Scientist: The target is YafQ, an mRNA interferase from Lactobacillales, possibly just one domain of it. Its sequence is: MKIEQTPSFKRDFKKLKKKHYDMNELKKAVETLVVQDSQRLMTKYKDHALKGQWKGYRELHIEGDWLLIYKINHEAIILTLVRTGSHDELL

The starting binder is this antibody Fv: VH: EVQLVESGAEVKKPGSSVKVSCKASGYDFGDSSIHWVRQAPGQGLEWMGGIAPAFDIPYYAQKFQGRVTITADESTSTAYMELSSLRSEDTAVYYCARERYSGGEYDMVWGQGTTVTVSS VL: QSALTQPASVSGSLGQSVTISCTGTSSEVGNLKSVSWYQQHPGKAPNLMIYETTRRSGVSNRFSGSKSGNTASLTISGLQAEDEADYYCSSLLNLASMVFGGGTKLTVL

This is the structural model for those sequences.
Amino acid sequence: MKIEQTPSFKRDFKKLKKKHYDMNELKKAVETLVVQDSQRLMTKYKDHALKGQWKGYRELHIEGDWLLIYKINHEAIILTLVRTGSHDELL
Amino acid sequence: EVQLVESGAEVKKPGSSVKVSCKASGYDFGDSSIHWVRQAPGQGLEWMGGIAPAFDIPYYAQKFQGRVTITADESTSTAYMELSSLRSEDTAVYYCARERYSGGEYDMVWGQGTTVTVSS
Amino acid sequence: QSALTQPASVSGSLGQSVTISCTGTSSEVGNLKSVSWYQQHPGKAPNLMIYETTRRSGVSNRFSGSKSGNTASLTISGLQAEDEADYYCSSLLNLASMVFGGGTKLTVL
């Protein structure tokens, strides 16, 4: 699965790093997506599909109010990292 | 422009290790994957593995699992490939290549290659 | 070791067309995902020519890629002397994993 980062994700990433978020937790979440550990995605990360304007996107909960919004293209085997940050800022 | 500059040629003895570097410029190093591909004299291309530097996620071909270590240093925009327990059949040119997929566009840029010779 | 099978060599005369095939075995490569074509001249690094059916910027429109079932094809029309090289296909197995075909030596007669 190829990893793509949107411009918005890159901006979010830099912002959270400057705010001293534990970026190792983001890396662990991305690794879990890469290996597609469905049980860990469901239980630890509460992974689910988004609705409405976000139809076709998924979110997981890294910790607390920290979300990762992503999309998987199964035909091209691409993981797109779309946004990361607090629920209120992203949704 | 995207450039990958690899470290210089190496002559190694059997049983030793080699570490090849790949310094990237012309793009945000964390935006793309780096692959390592080798080519023995007169032979085809053989994928060894790669890394997603932003997330420190390495991938290895099954053949090299346990002998190859791929790392990246974002602060120097440099990827590394270390191959241990060298044998004569590891004599090859070792390429790094930068793979980018973004917005439906794909590209692959190759380094110049590093010749590693394993002989007694 | 090839999960991707290419003919060892092909040849054509100046001005002709040739087609180089790349066929996946049915196990790990499946339906050939993210197929790429590379040209390699002697002593040089490989150069990306085509991703799926899209030419890399600067690649002549004499080069075209196609896929049908488990076989991808590179077609080179209007053969020129500079087209004499080795050609490799590649396919994706999973995230970032690649496999190369054994390569095809194109001889321009």

Where is the site?

Colleague: It spans the target's N-terminus, nearby strands and two helical stretches. Binder residues carry H: or L: for the heavy or light chain, and target residues have no prefix. Numbering is sequential along each chain rather than by an antibody scheme.

At the start, H:Phe55 lies against a largely hydrophobic patch including Ile3, Phe9, Val30 and Leu81, while H:Asp31 and H:Glu99 form salt bridges with Lys10 and Lys2, respectively. All structures and outcomes here are computed, with no binder made or tested.

Scientist: How does the candidate H:Y101W + L:L95R fare?

Colleague: It ranks far lower than the start. Originally H:Tyr101 in CDR-H3 rests on Lys2 and Ile78, and L:Leu95 in CDR-L3 on Met1 and Val34. The larger replacements may not fit, but no reliable pose emerges to explain the loss.

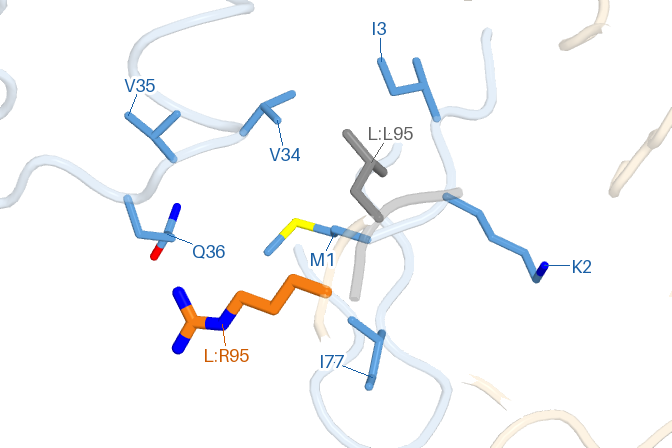
L:L95R is overlaid on the earlier pose near Met1 and Val34, with the old side chain gray, the new one orange and target residues blue. Here and below, any dashes link polar atoms that lie close in one sampled model; the description keeps to bonds found in a majority of the models.

Scientist: What about H:D31R + L:A96L?

Colleague: That is a large predicted loss, with no dependable pose. Arginine replaces the CDR-H1 acid paired with Lys10, plausibly turning attraction into repulsion. However, L:Ala96, which grazes Met1, grows at the same time and may share the blame.

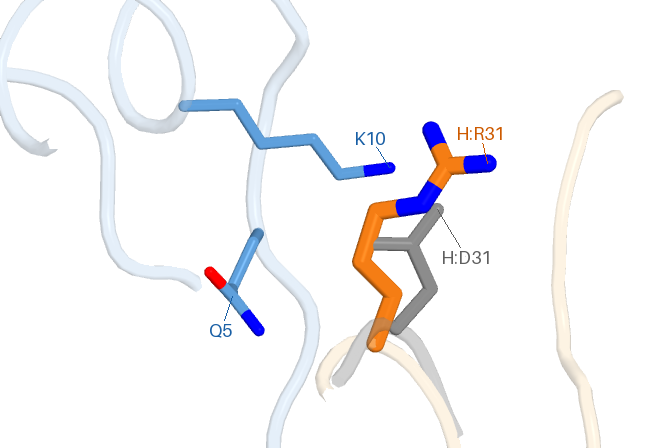
H:D31R is overlaid on the earlier pose beside Gln5 and Lys10.

Scientist: And H:D31G + H:Y101A?

Colleague: It is expected to be a much weaker binder. It removes both the acid facing Lys10 and the ring against Lys2 and Ile78. The resulting complex is too uncertain to describe, and the start remains the working design.

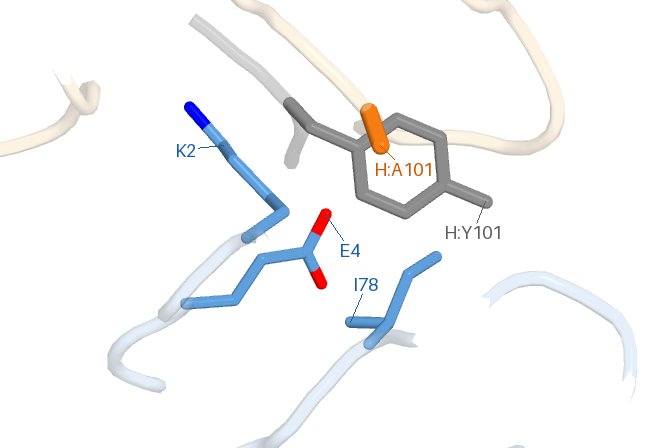
H:Y101A is shown with Lys2, Glu4 and Ile78.

Scientist: What comes of H:S32G + H:A52I?

Colleague: It ranks higher and becomes the working design. In CDR-H2, H:Ala52 hardly reaches Ile3, whereas isoleucine packs against it, and H:Phe55 adds contact with Leu26. Position H:32 has no stable contact before or after. Better hydrophobic filling is a reasonable inference, though neither substitution is isolated.

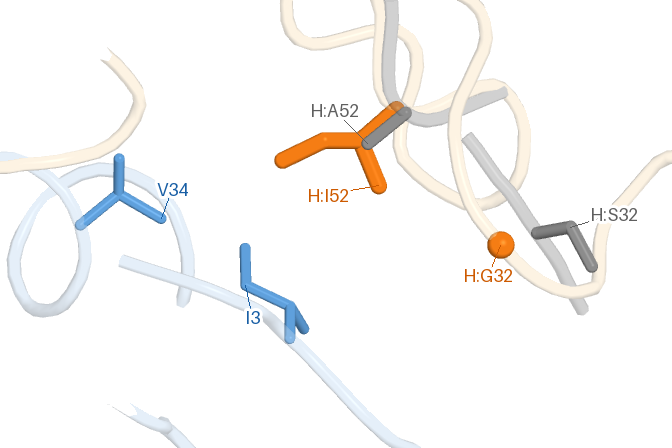
H:S32G + H:A52I appears with Ile3 and Val34.

Scientist: How does H:S102D + L:S97E compare?

Colleague: It is far inferior by the score. H:Ser102 only brushes Glu4, and aspartate there puts two negative charges close together, which probably repel. Glutamate at L:97 loses the serine's faint contact with Met1, and L:Leu95 also leaves Met1.

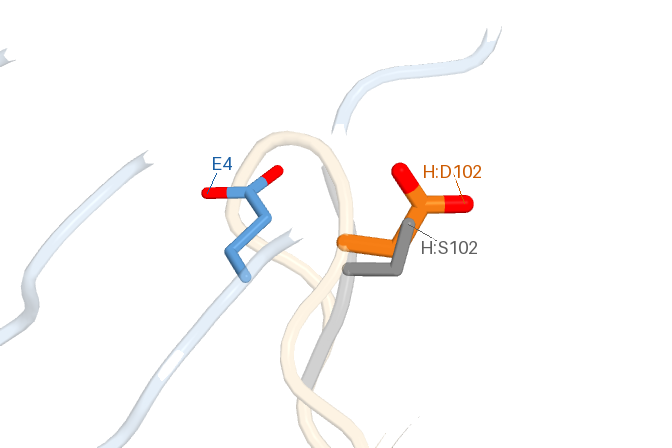
H:S102D is shown beside Glu4.

Scientist: What does H:Y101F do alone?

Colleague: It gives a predicted loss. In the working design, the tyrosine contacts Lys2, Glu4 and Ile78, but phenylalanine keeps only Ile78, and L:Leu95 loses Met1. The hydroxyl seems to help seat the ring beside those charged residues.

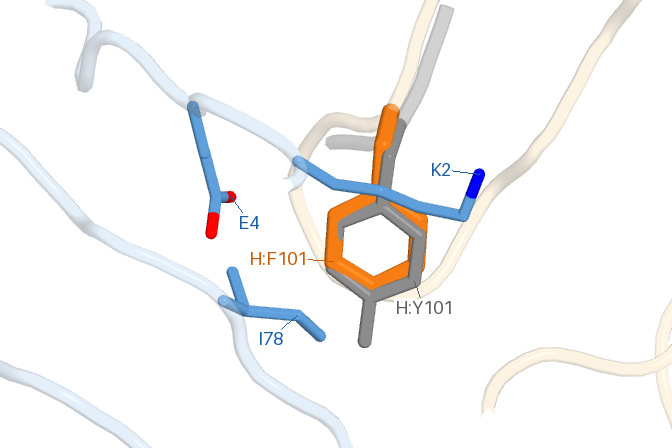
H:Y101F is drawn with Lys2, Glu4 and Ile78.

Scientist: And H:I57Y, in CDR-H2?

Colleague: That candidate ranks much lower. Isoleucine lies on the helix at Val30 and Glu31, while tyrosine meets Glu31 and Val34. H:Phe55 trades Leu26 for Lys27, and light-chain contacts with Met1 and Lys2 are lost, suggesting that the ring shifts the wider interface.

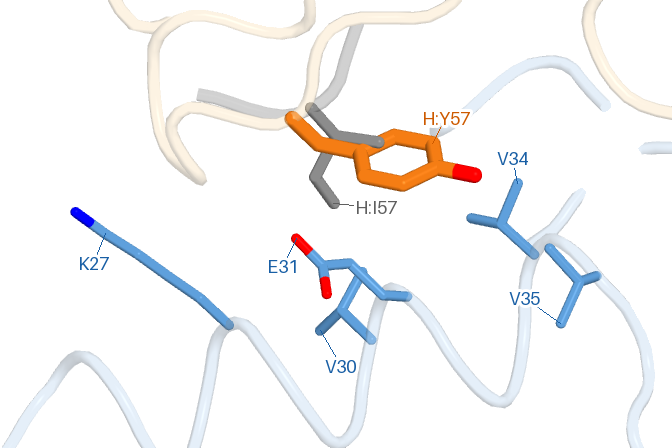
H:I57Y appears with Val30, Glu31 and Val34.

Scientist: What happens with L:S34L + L:Y51T?

Colleague: The pair is inferior by the score. In CDR-L1, leucine touches Lys2 but cannot make serine's hydrogen bond to the Ala76 backbone. Threonine at framework position L:51 loses tyrosine's contact with Lys2. H:Tyr106 also leaves Lys2, and L:Leu92 exchanges Ile77 for Lys2, so several changes could contribute.

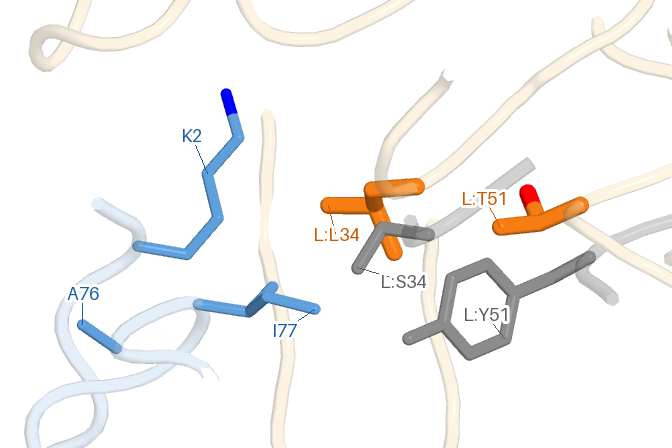
L:S34L + L:Y51T is shown with Lys2, Ala76 and Ile77.

Scientist: How about H:Y106F + L:Y51F?

Colleague: It is expected to be a weaker binder. Both rings rest against Lys2 with or without their hydroxyls, so the contacts leave this result unexplained.

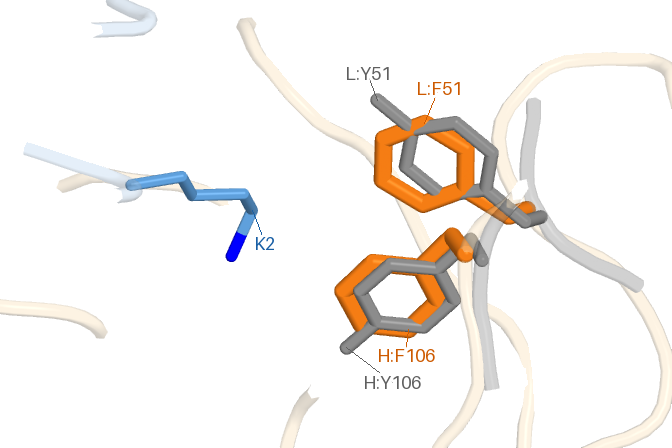
H:Y106F + L:Y51F is drawn with Lys2.

Scientist: What about H:Y106E?

Colleague: That brings a large predicted gain and becomes the working design. This CDR-H3 glutamate keeps tyrosine's packing against Lys2 and adds a salt bridge, which likely suits a lysine's long hydrocarbon stem and charged tip. H:Ser33 and H:His35 gain hydrogen bonds to the Met1 backbone, and H:Ile52 reaches Met1. Together these apparently outweigh losing the H:Glu99 salt bridge, L:Tyr51's contact with Lys2 and H:Phe55's with Gln5.

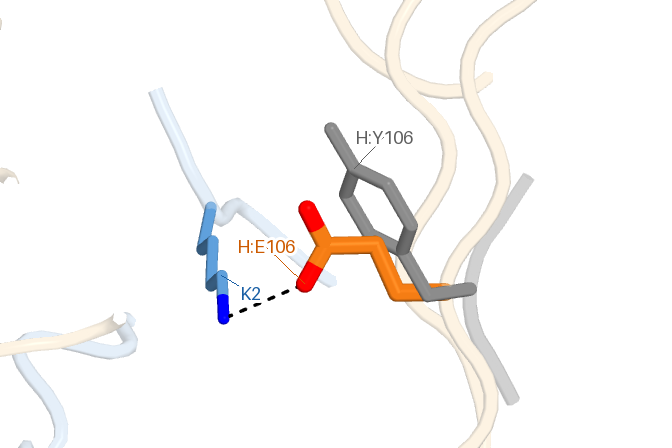
H:Y106E is shown beside Lys2.

Scientist: Where does H:I57R rank?

Colleague: Far lower. Arginine forms a salt bridge with Glu31 but gives up isoleucine's packing against Lys27 and Val30. The newly gained heavy-chain contacts with Met1 disappear, and H:Arg100 approaches the like-charged Lys10, although H:Glu99 pairs with Lys2 again. Tyrosine also loses Val30, so a compact hydrophobic fit seems important here.

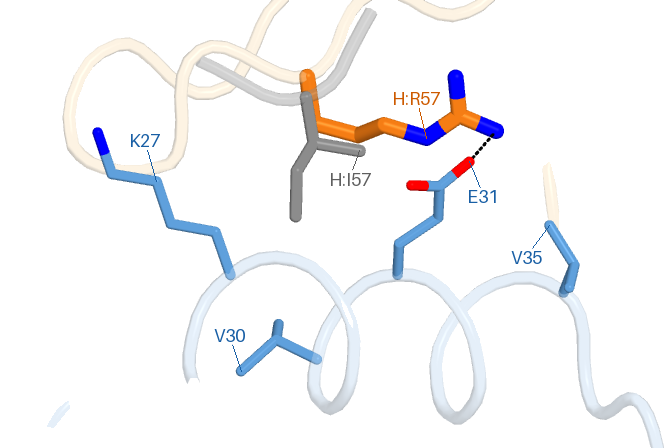
H:I57R appears with Lys27, Val30 and Glu31.

Scientist: What is the outcome for H:G32S + H:S102D?

Colleague: A large predicted loss. Restoring serine at H:32 removes glycine's slight contact with Ile3, and aspartate again sits near Glu4. Hydrogen bonds from H:Tyr59 to Met1 and L:Ser34 to Lys2 vanish too. Both candidates carrying H:Asp102 fall sharply, which supports repulsion without isolating it.

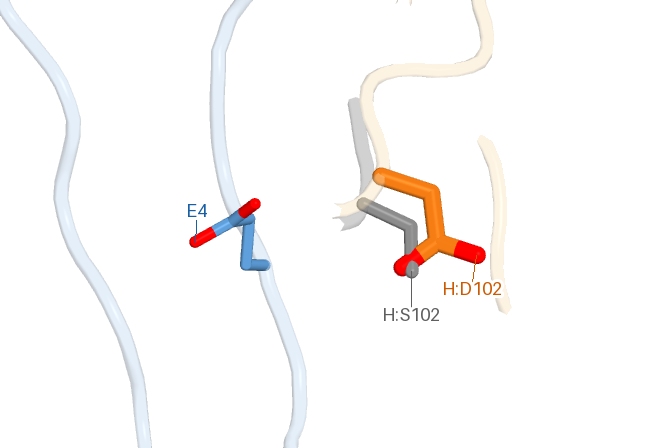
H:S102D is drawn next to Glu4.

Scientist: And H:G103S + L:L92K?

Colleague: This candidate is superior by the score, and both substitutions join the working design. Serine preserves glycine's backbone hydrogen bond to Glu4. In CDR-L3, lysine keeps leucine's contact with Ile77 but touches Met1 instead of Lys2. L:Glu52 gains a salt bridge with Lys2, while L:Ser34 swaps its Ala76 hydrogen bond for packing against Ile77. The added charge pair may explain the gain, but neither substitution can be credited alone.

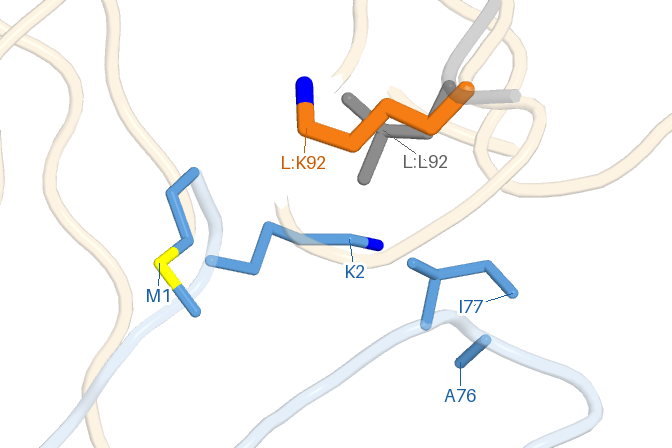
L:L92K is shown with Met1, Lys2, Ala76 and Ile77.

Scientist: How does L:L95W do?

Colleague: It ranks lower. Leucine now contacts Met1, Ile77, Ile78 and Leu79. Tryptophan keeps those, extends to Gln36, Ile72, Asn73 and His74, and makes a backbone hydrogen bond with Met1. Yet H:Ser33, H:His35 and H:Tyr59 all lose their hydrogen bonds to the Met1 backbone. The broader packing probably fails to repay that disruption.

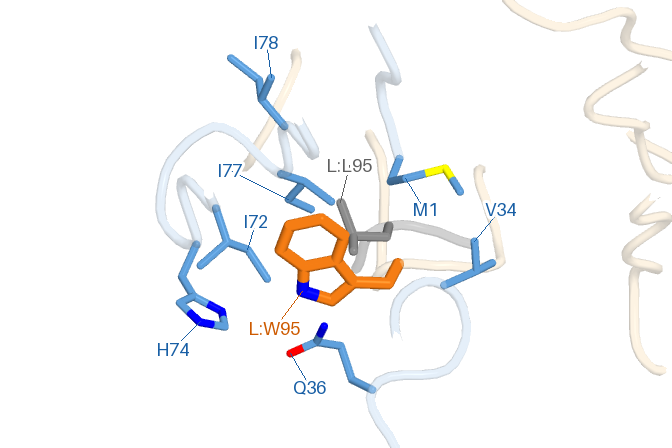
L:L95W appears with Met1, Gln36, Ile72, His74 and Ile77.

Scientist: What follows from H:G30S + H:S103E?

Colleague: The ranking is about level, so the working design stays. Position H:30 keeps its hydrogen bond to Gln5, which uses the binder's backbone and so needs no particular side chain. H:Glu103 loses serine's backbone hydrogen bond to Glu4 and only skims that residue. The contacts don't reveal why there is no clear net cost.

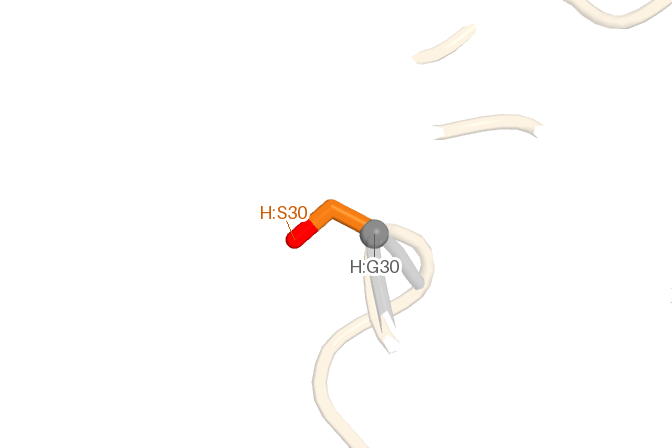
H:G30S is shown with no target residue near enough to draw.

Scientist: What about H:A54Q + H:Y101K?

Colleague: It is expected to be a far weaker binder. Beforehand, H:Ala54 just grazes Gln5, while H:Tyr101 lies against Lys2, Glu4 and Ile78. Lysine removes that ring and might repel Lys2, but the candidate cannot be placed with confidence, and glutamine may contribute.

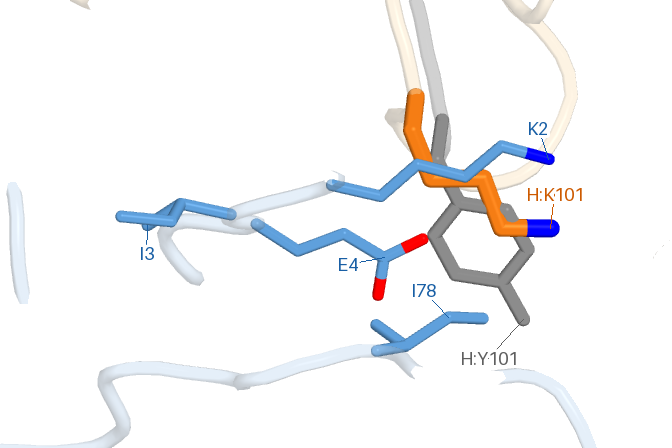
H:Y101K is drawn with Lys2, Ile3, Glu4 and Ile78.

Scientist: And H:I52M?

Colleague: The predicted loss is large. Methionine touches Met1 and Ile3, just as isoleucine does. However, H:Tyr59 and L:Lys33 lose their hydrogen bonds to the backbones of Met1 and His74, respectively, and L:Leu95 trades Met1 for Val34. Perhaps the longer, unbranched chain fills this space in a way that displaces its surroundings.

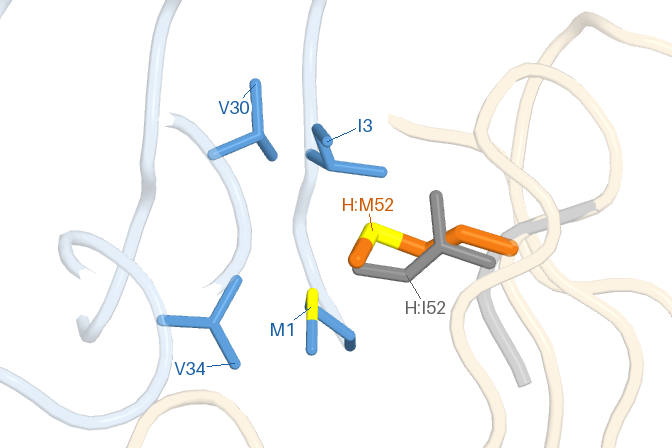
H:I52M is shown with Met1, Ile3, Val30 and Val34.

Scientist: How does H:G32I + H:H35I fare?

Colleague: By the score, it is greatly inferior. Isoleucine at H:32 only brushes Ile3, as glycine does, while at H:35 it cannot replace histidine's hydrogen bond to the Met1 backbone. Lys2 also exchanges its salt bridge with L:Glu52 for one with H:Glu99. Losing histidine is a plausible cause, though bulk at H:32 could matter too.

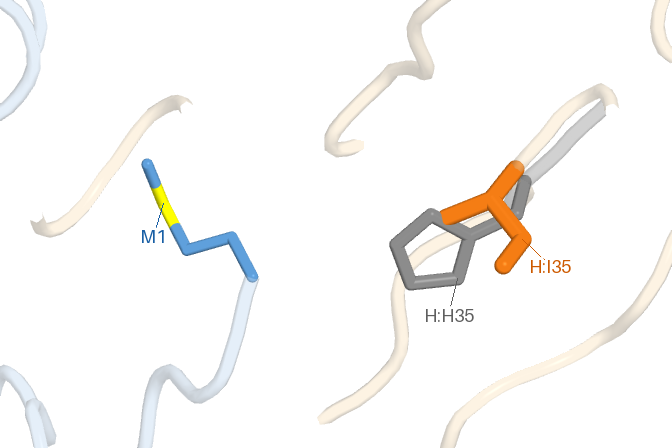
H:H35I appears beside Met1.

Scientist: Which design ranks highest overall?

Colleague: The one carrying H:S32G + H:A52I + H:G103S + H:Y106E + L:L92K, which is expected to be a much stronger binder than the start and has a confidently predicted interface. Its sequence is: VH: EVQLVESGAEVKKPGSSVKVSCKASGYDFGDGSIHWVRQAPGQGLEWMGGIIPAFDIPYYAQKFQGRVTITADESTSTAYMELSSLRSEDTAVYYCARERYSSGEEDMVWGQGTTVTVSS VL: QSALTQPASVSGSLGQSVTISCTGTSSEVGNLKSVSWYQQHPGKAPNLMIYETTRRSGVSNRFSGSKSGNTASLTISGLQAEDEADYYCSSKLNLASMVFGGGTKLTVL

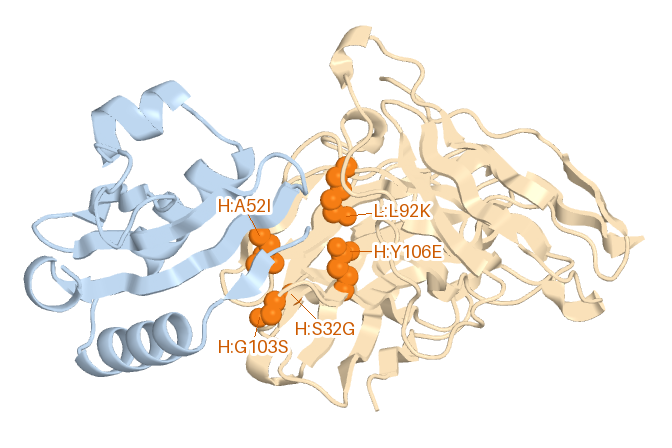
The whole final complex shows the target in pale blue, the binder in pale orange and side chains that differ from the start as orange spheres.

Scientist: So what does this target want from a binder?

Colleague: The predictions favor a close fit around its N-terminus. H:Ser33, H:His35, H:Tyr59 and H:Glu99 offer polar groups to the Met1 backbone, while acids at H:106 and L:52 pair with Lys2. Tyrosine at H:101 spans Lys2, Glu4 and Ile78, and the aliphatic chains of L:Lys92 and L:Leu95 cover Met1 and Ile77.

They also favor hydrophobic side chains of particular shapes in CDR-H2: isoleucine at H:52 against Met1 and Ile3, and at H:57 against Val30. The ring of H:Phe55, never varied here, sits among Phe9, Phe13, Leu26, Val30 and Leu81. Nearby, H:Asp31 pairs with Lys10 and H:Asp56 with Lys27.

The predictions disfavor replacing H:Tyr101, putting longer or bulkier residues at H:52, H:57 or L:95, and probably placing an acid at H:102 beside Glu4. An added salt bridge or broader packing does not appear to pay when it costs the heavy chain's hydrogen bonds to Met1.